User: What chemical problem does this site on large ribosomal subunit protein uL13 from Thermoplasmata pose for a 70-residue minibinder?

Target sequence: MKRVINAQGASLGRLSTAVAKGLLQGDEIAIINSEKAVISGKKKEIKEEYQQKRTVGTYRKGPFFHRSPERIVKRTVRGMMPYQKPHGRAAYKRLRCYIGVPEEFNEKNAEIVQHAKKHYVDSITIEELSRSIGAKI

Starting binder: GKSSLEKALEEFDELAKKGGTSPEIKARMEELIKKVIKNPEEMIAFYESFDKNVDVSDIEFLRLMRIMKQ

This is the structural model for those sequences.
């Protein structure tokens, strides 16, 4: 029920689906090395997509897009859950995302989502993406 | 026979290969997902099938997930 997942090198989309599945099944999940996850695809296209996400969603509370890597990952997982329903909301509350490896966790014991480790020719780390949208100017 | 989910995933994969940024392709992807995914269990099944059947980049998949959040 309690899982620690190392996001290093993991494709964000596939990582997030595996995490969402576990959460919906009742697991408590901690994601470490969130900044070392990747998004496959053209870097320029990805940066532009996330720059656009900083646009204010004016009718919803909390549309502000988070720039930190752990918040990007956490928000991506939220998008794969029925958050409007109590079951989905409860599942989301069982998720914690971290930058690096907090002292209470052991990276060597962290689970690896093997099918998320697919290598694409083009990708960007969440760390690089986060800097790009935070350092935008 | 292929299930409705499997057929939808194949069409998703074809549309994603054509560049999933056009309004027409996004609309078709959204339609496919909404027809197939109606509850959390189908959502889990979709994600499991995605990992096995869809060789699309993360950016295309994440665009679709954003649309589904509606």

Model: The site mixes charged side chains, nonpolar patches and exposed backbone. Covering polar groups strips away their water, so a binder has to offer replacement partners while also fitting the nonpolar surface. The starting binder has no reliably predicted position on it. All structures and outcomes here come from computational predictions of the interface, not from measurement.

User: Does M43T strengthen the binder's hold on the target?

Model: No, predicted binding stays roughly where it was. Threonine is shorter and more polar than methionine, but neither residue at this position in binder helix 3 gives a dependable pose, so there are no contacts to compare. Met43 stays.

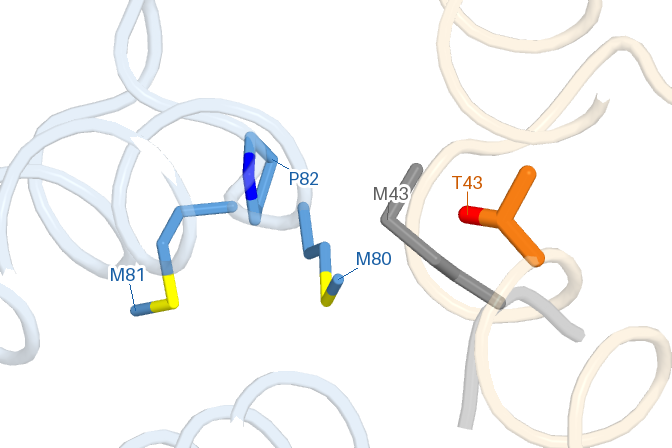
M43T is shown near target Met80, Met81 and Pro82, with the old side chain gray, the new one orange and target residues blue. In every panel, a dashed line is a polar contact in that particular model; a bond that most other predictions lack is treated as absent in the text.

User: Would ordering F61N give me a better binder?

Model: No, a worse one is predicted. Binder helix 4 trades an aromatic ring for a small amide. The placement is uncertain before and after, so contacts cannot explain the decline.

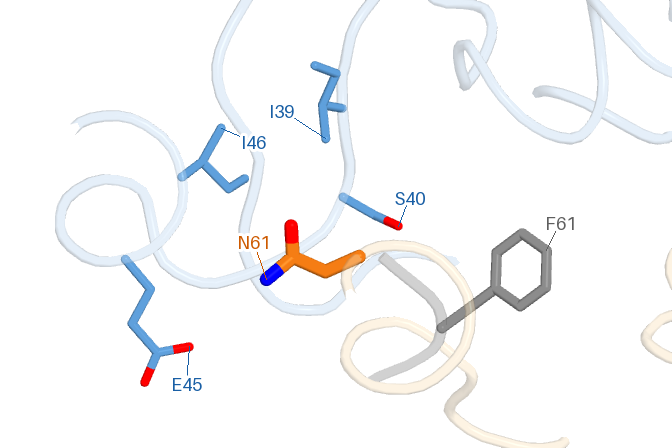
F61N is shown with target Ile39, Ser40, Glu45 and Ile46, the old binder laid onto the new pose.

User: How does the A45P mutant stack up against the parent sequence?

Model: Ahead of it in predicted binding, and the binder now takes a defined position. Its Pro45, in helix 3, makes no lasting target contact. Proline restricts the backbone and may reshape that helix, though this is an inference. A45P joins the parent sequence.

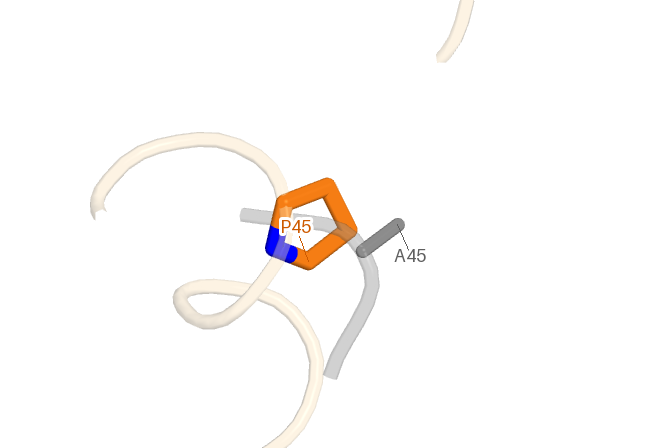
A45P is shown with no target residue close enough to draw.

User: Should I expect V54I to leave binding intact, or change it?

Model: Expect a change for the worse. Val54, in a binder loop, only grazes target Lys118, yet with isoleucine the pose becomes uncertain. So light a contact does not readily explain the loss.

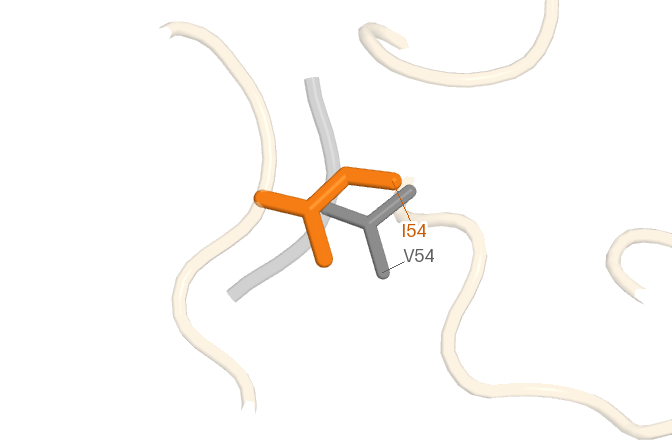
V54I is shown with no target residue within drawing range.

User: Tighter or looser binding after D58E?

Model: Far looser, as modelled. Asp58 in binder helix 4 hydrogen-bonds to target Ser11 and the backbone of Leu12 and Gly13, forms a salt bridge with Arg14, and pairs its own backbone with that of Ser40. Glutamate keeps the charge but gives no reliable pose, suggesting that its extra carbon pushes the carboxylate out of this network.

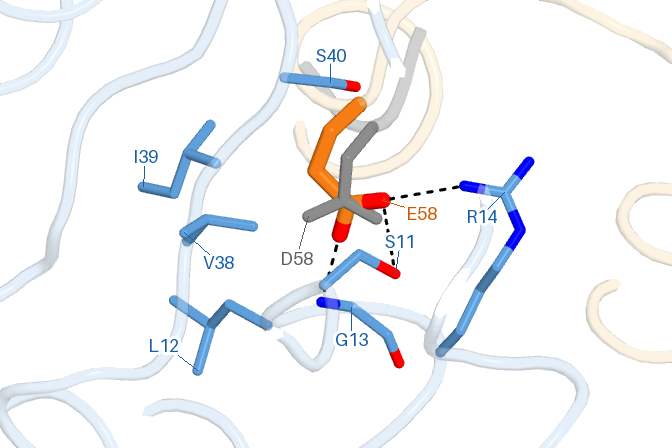
D58E is shown with target Ser11 through Arg14 and Val38 through Ser40.

User: Will I59R let the binder engage the target more strongly?

Model: No, less strongly in the prediction. Ile59 in binder helix 4 rests against target Ile39 and Ile46 and shares a backbone hydrogen bond with Ser40. The mutant has no clear placement, plausibly because a long, charged side chain suits those nonpolar neighbors poorly.

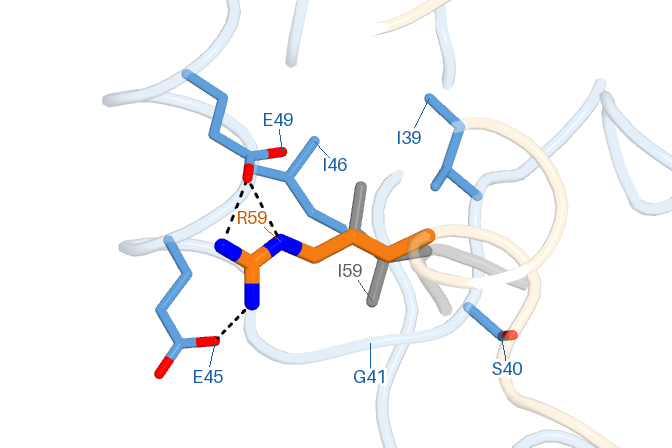
I59R is shown with target Ile39, Ser40, Gly41, Glu45, Ile46 and Glu49.

User: Does E41F/E48R/D51S strengthen the binder's hold?

Model: No, predicted binding gets far weaker, with no dependable pose. In the parent's helix 3, Glu41 touches target Pro82, while Glu48 and Asp51 form salt bridges with target Lys21 and Arg14, respectively. Removing acids and adding a positive charge beside these basic residues probably hurts, but no single substitution can be blamed.

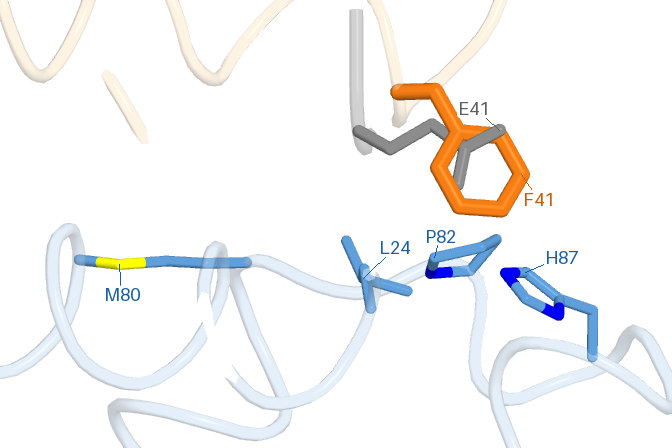
E41F is shown with target Leu24, Met80, Pro82 and His87.

User: Would L62H give me a better binder than I have now?

Model: No, a far worse one by prediction. Leu62 in binder helix 4 lies against target Gly13 and Ile39, and histidine leaves the placement unresolved. Its flat, polar ring seems a poor replacement for a branched hydrocarbon here.

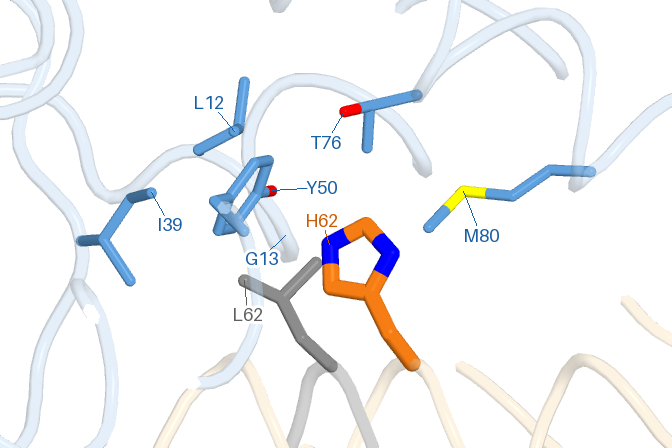
L62H is shown with target Leu12, Gly13, Ile39, Tyr50, Thr76 and Met80.

User: How does G19K/K34R/F46L compare with the parent sequence?

Model: Far ahead of it in computed binding. These positions, in binder helices 1, 2 and 3, make no persistent target contact before or after. Elsewhere, binder Met43 gains contact with target Met80, and binder Tyr47 moves from Met80 to target Gly13 and Arg14. Binder Pro40 also leaves Met80, and binder Asp55 loses its hydrogen bond to target Tyr120.

Replacing glycine may steady helix 1, and leucine may alter internal packing, but the substitutions' effects cannot be separated. All three enter the parent sequence.

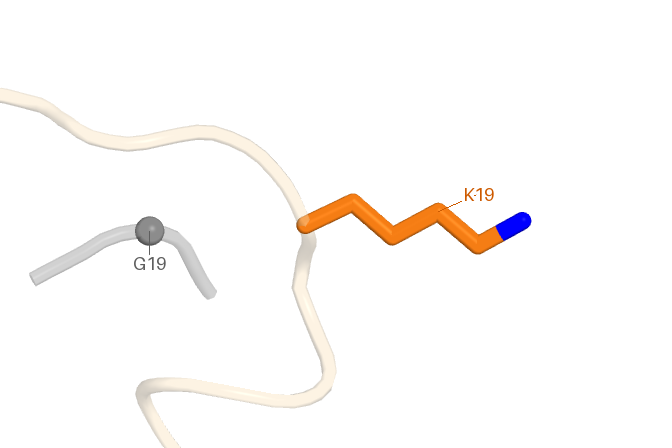
G19K is shown with the old binder laid onto the new pose and no target residue near enough to draw.

User: Should I expect S49A to preserve binding or change it?

Model: Expect a large change for the worse. Neither residue at this spot in binder helix 3 contacts the target consistently. Binder Ile44 loses target Met80, and binder Asp58 trades its hydrogen bond to target Ser11 for a salt bridge with Arg14, among other shifts. Why removing a hydroxyl does this is unclear.

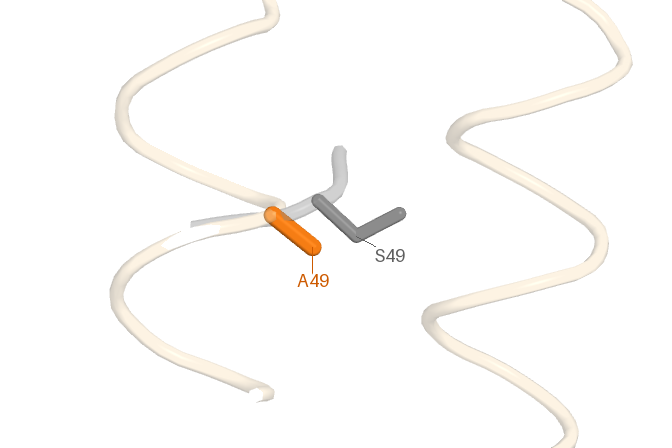
S49A is shown with no target residue close enough to include.

User: Tighter or looser after E41K/E48N/D55Y?

Model: Much looser in the model, and the pose shifts. Binder position 41 loses target Pro82, and Asn48 offers target Lys21 a hydrogen bond in place of a salt bridge. In the binder loop, Tyr55 gives up aspartate's salt bridges to target Arg14 and Lys118. Poorer charge matching is a likely shared cause.

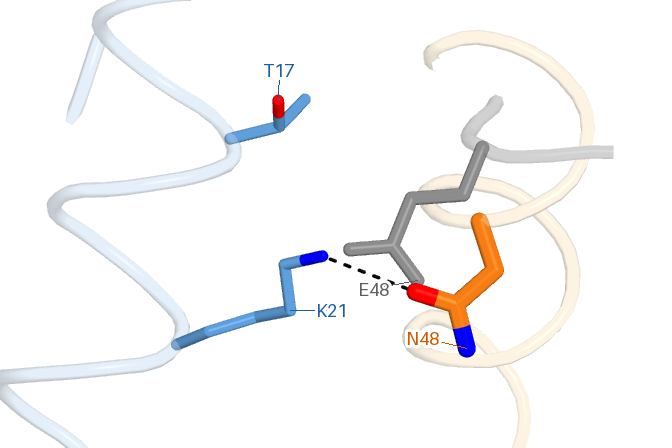
E48N is shown with target Thr17 and Lys21.

User: Will E41H let the binder engage more strongly?

Model: No, far less strongly, as predicted. Binder His41 touches target Pro82 just as glutamate does, and binder Pro40 even gains target Met80. The contacts do not explain the drop, though the missing negative charge may matter on this lysine-rich target.

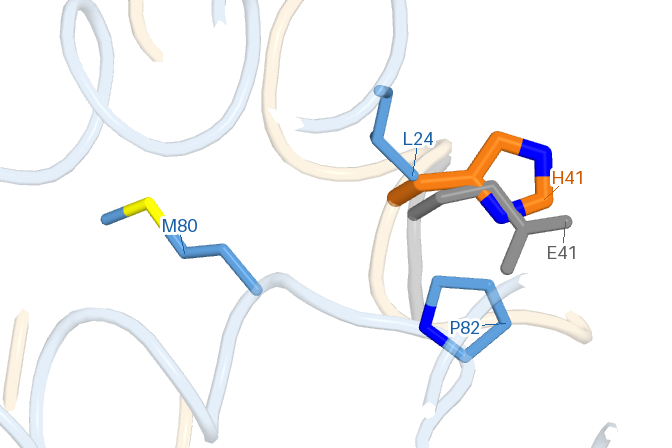
E41H is shown with target Leu24, Met80 and Pro82.

User: Does I44W strengthen the hold on the target?

Model: No, modelled binding gets much weaker. Ile44 in binder helix 3 nestles among target Thr17, Ala20, Lys21 and Met80. With tryptophan there is no trustworthy pose, which suggests that its large ring system does not fit the space.

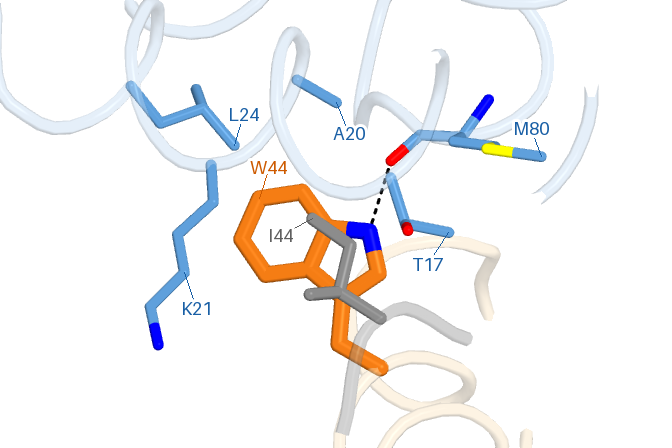
I44W is shown with target Thr17, Ala20, Lys21, Leu24 and Met80.

User: Would ordering E41M get me a better binder?

Model: No, a far worse one is expected. Binder Met41 meets target Leu24 instead of Pro82, while binder Met43 and Ile44 both lose target Met80. As with histidine, the acid is gone, and a new nonpolar contact apparently cannot compensate.

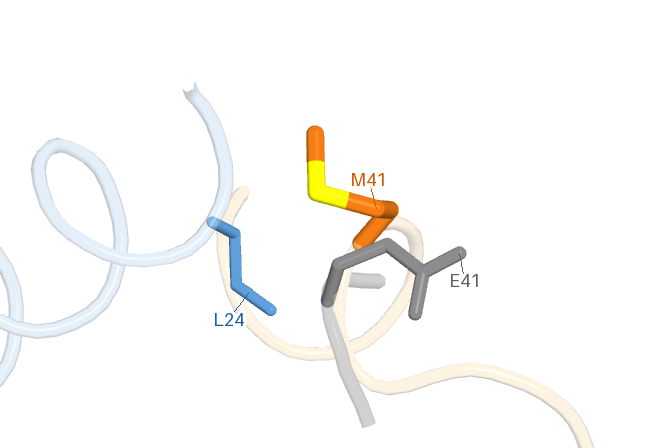
E41M is shown with target Leu24, the old binder laid onto the new pose.

User: How does S57T stack up against the parent sequence?

Model: Far behind it in predicted binding. Ser57 in the binder loop only brushes target Ser40, whereas threonine presses against Ser40 and Gly41. Meanwhile, binder Met43 loses target Met80, binder Phe61 loses target Thr76, and binder Asp55 loses its salt bridge to target Arg14. The added methyl may gain local contact at the expense of the wider fit.

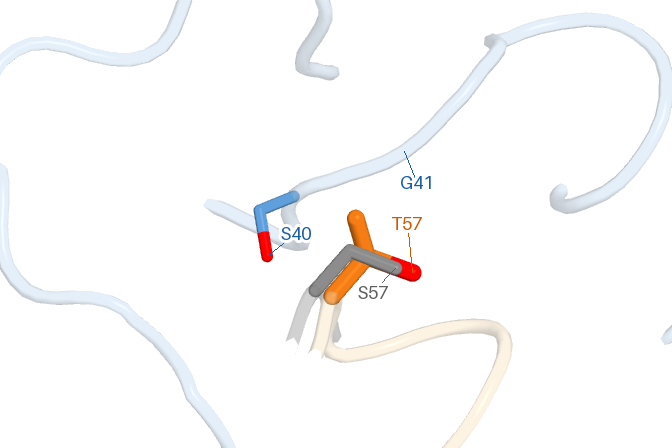
S57T is shown with target Ser40 and Gly41.

User: Should I expect P40A to leave binding intact?

Model: No, it is predicted to become much worse. Pro40 in binder helix 3 touches target Met81, and alanine reaches Met80 as well. However, binder Ile44 loses target Met80, binder Ile59 loses target Glu45, and the salt bridge from binder Asp55 to target Arg14 disappears. Proline's rigidity may help position the helix.

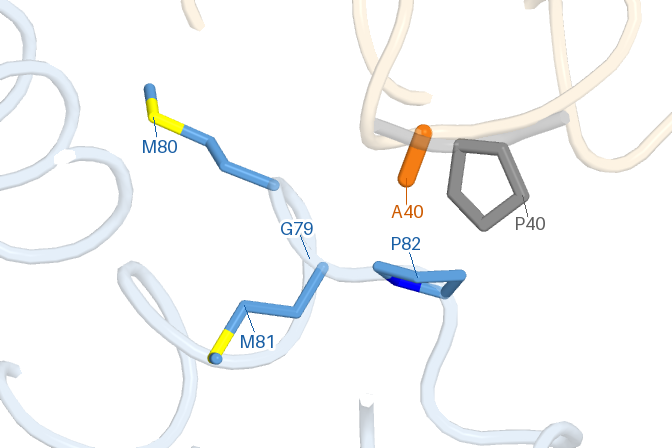
P40A is shown with target Gly79, Met80, Met81 and Pro82.

User: Tighter or looser with I44M/D55L/D58N?

Model: Far looser by prediction, with no settled pose. In the parent, Ile44 fits between target Ala20, Met80 and their neighbors, Asp55 pairs with target Arg14 and Lys118, and Asp58 hydrogen-bonds around target Ser11 and Ser40. The mutant removes two charges and swaps a branched side chain for a flexible one, and any of these changes could contribute.

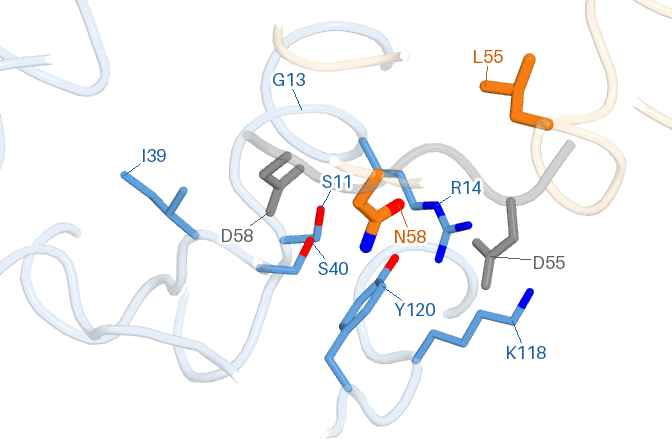
D58N and D55L are shown with target Ser11, Gly13, Arg14, Ile39, Ser40, Lys118 and Tyr120, the mutant laid onto the earlier design's pose.

User: Will K18E let the binder engage the target more strongly?

Model: Yes, more strongly in the prediction. Position 18 in binder helix 1 has no stable target contact with either residue. Elsewhere, binder Glu41 gains a salt bridge with target Lys85, and binder Tyr47 gains contact with target Met80 and a hydrogen bond to the Arg14 backbone. Binder Asp55 loses its salt bridges to target Arg14 and Lys118. A more negative binder may suit this basic target, though the effect appears indirect. K18E is carried forward.

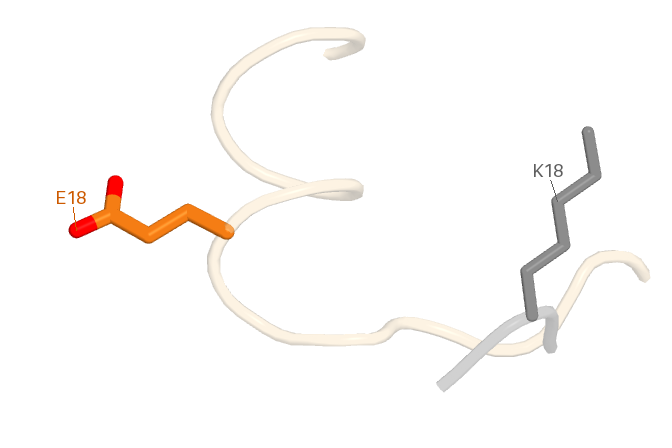
K18E is shown with the old binder laid onto the new pose and no target residue within drawing range.

User: Which design is best overall?

Model: The one carrying K18E/G19K/K34R/A45P/F46L, which is predicted to bind far better than the start and has a confidently modelled interface.

Its sequence: GKSSLEKALEEFDELAKEKGTSPEIKARMEELIRKVIKNPEEMIPLYESFDKNVDVSDIEFLRLMRIMKQ

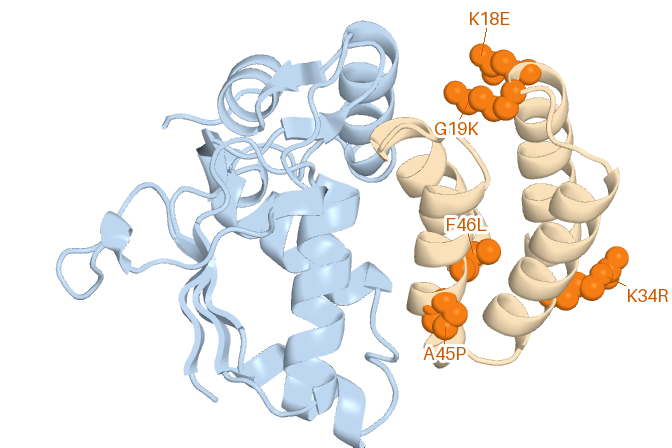
The whole final complex is shown with the target pale blue, the binder pale orange and side chains that differ from the start as orange spheres.

User: So what does this target want from a binder?

Model: The predictions favor a short acid at binder position 58, where aspartate hydrogen-bonds to target Ser11, Ser40 and the backbone of Leu12 and Gly13. They also favor acids along helix 3, with binder Glu41, Glu48 and Asp51 facing target Lys85, Lys21 and Arg14, respectively. Binder Arg63 and Arg66 pair with target Glu45 and Glu49 in the final model, although no mutant tests them.

The favored nonpolar residues are closely fitted ones: binder Ile44 among target Thr17, Ala20, Lys21 and Met80, binder Ile59 against target Ile46, and binder Met43, Tyr47 and Phe61 around target Met80. The binder's Pro40, Ser49, Val54, Ser57 and Leu62 each fare better than the one alternative tried.

The predictions argue against removing the helix 3 acids, lengthening Asp58, adding bulk at 44 or 57, or putting polar side chains at 59, 61 or 62. Every retained substitution lacks steady target contact, so the models favor preserving the contact face and seeking gains in the residues that support it.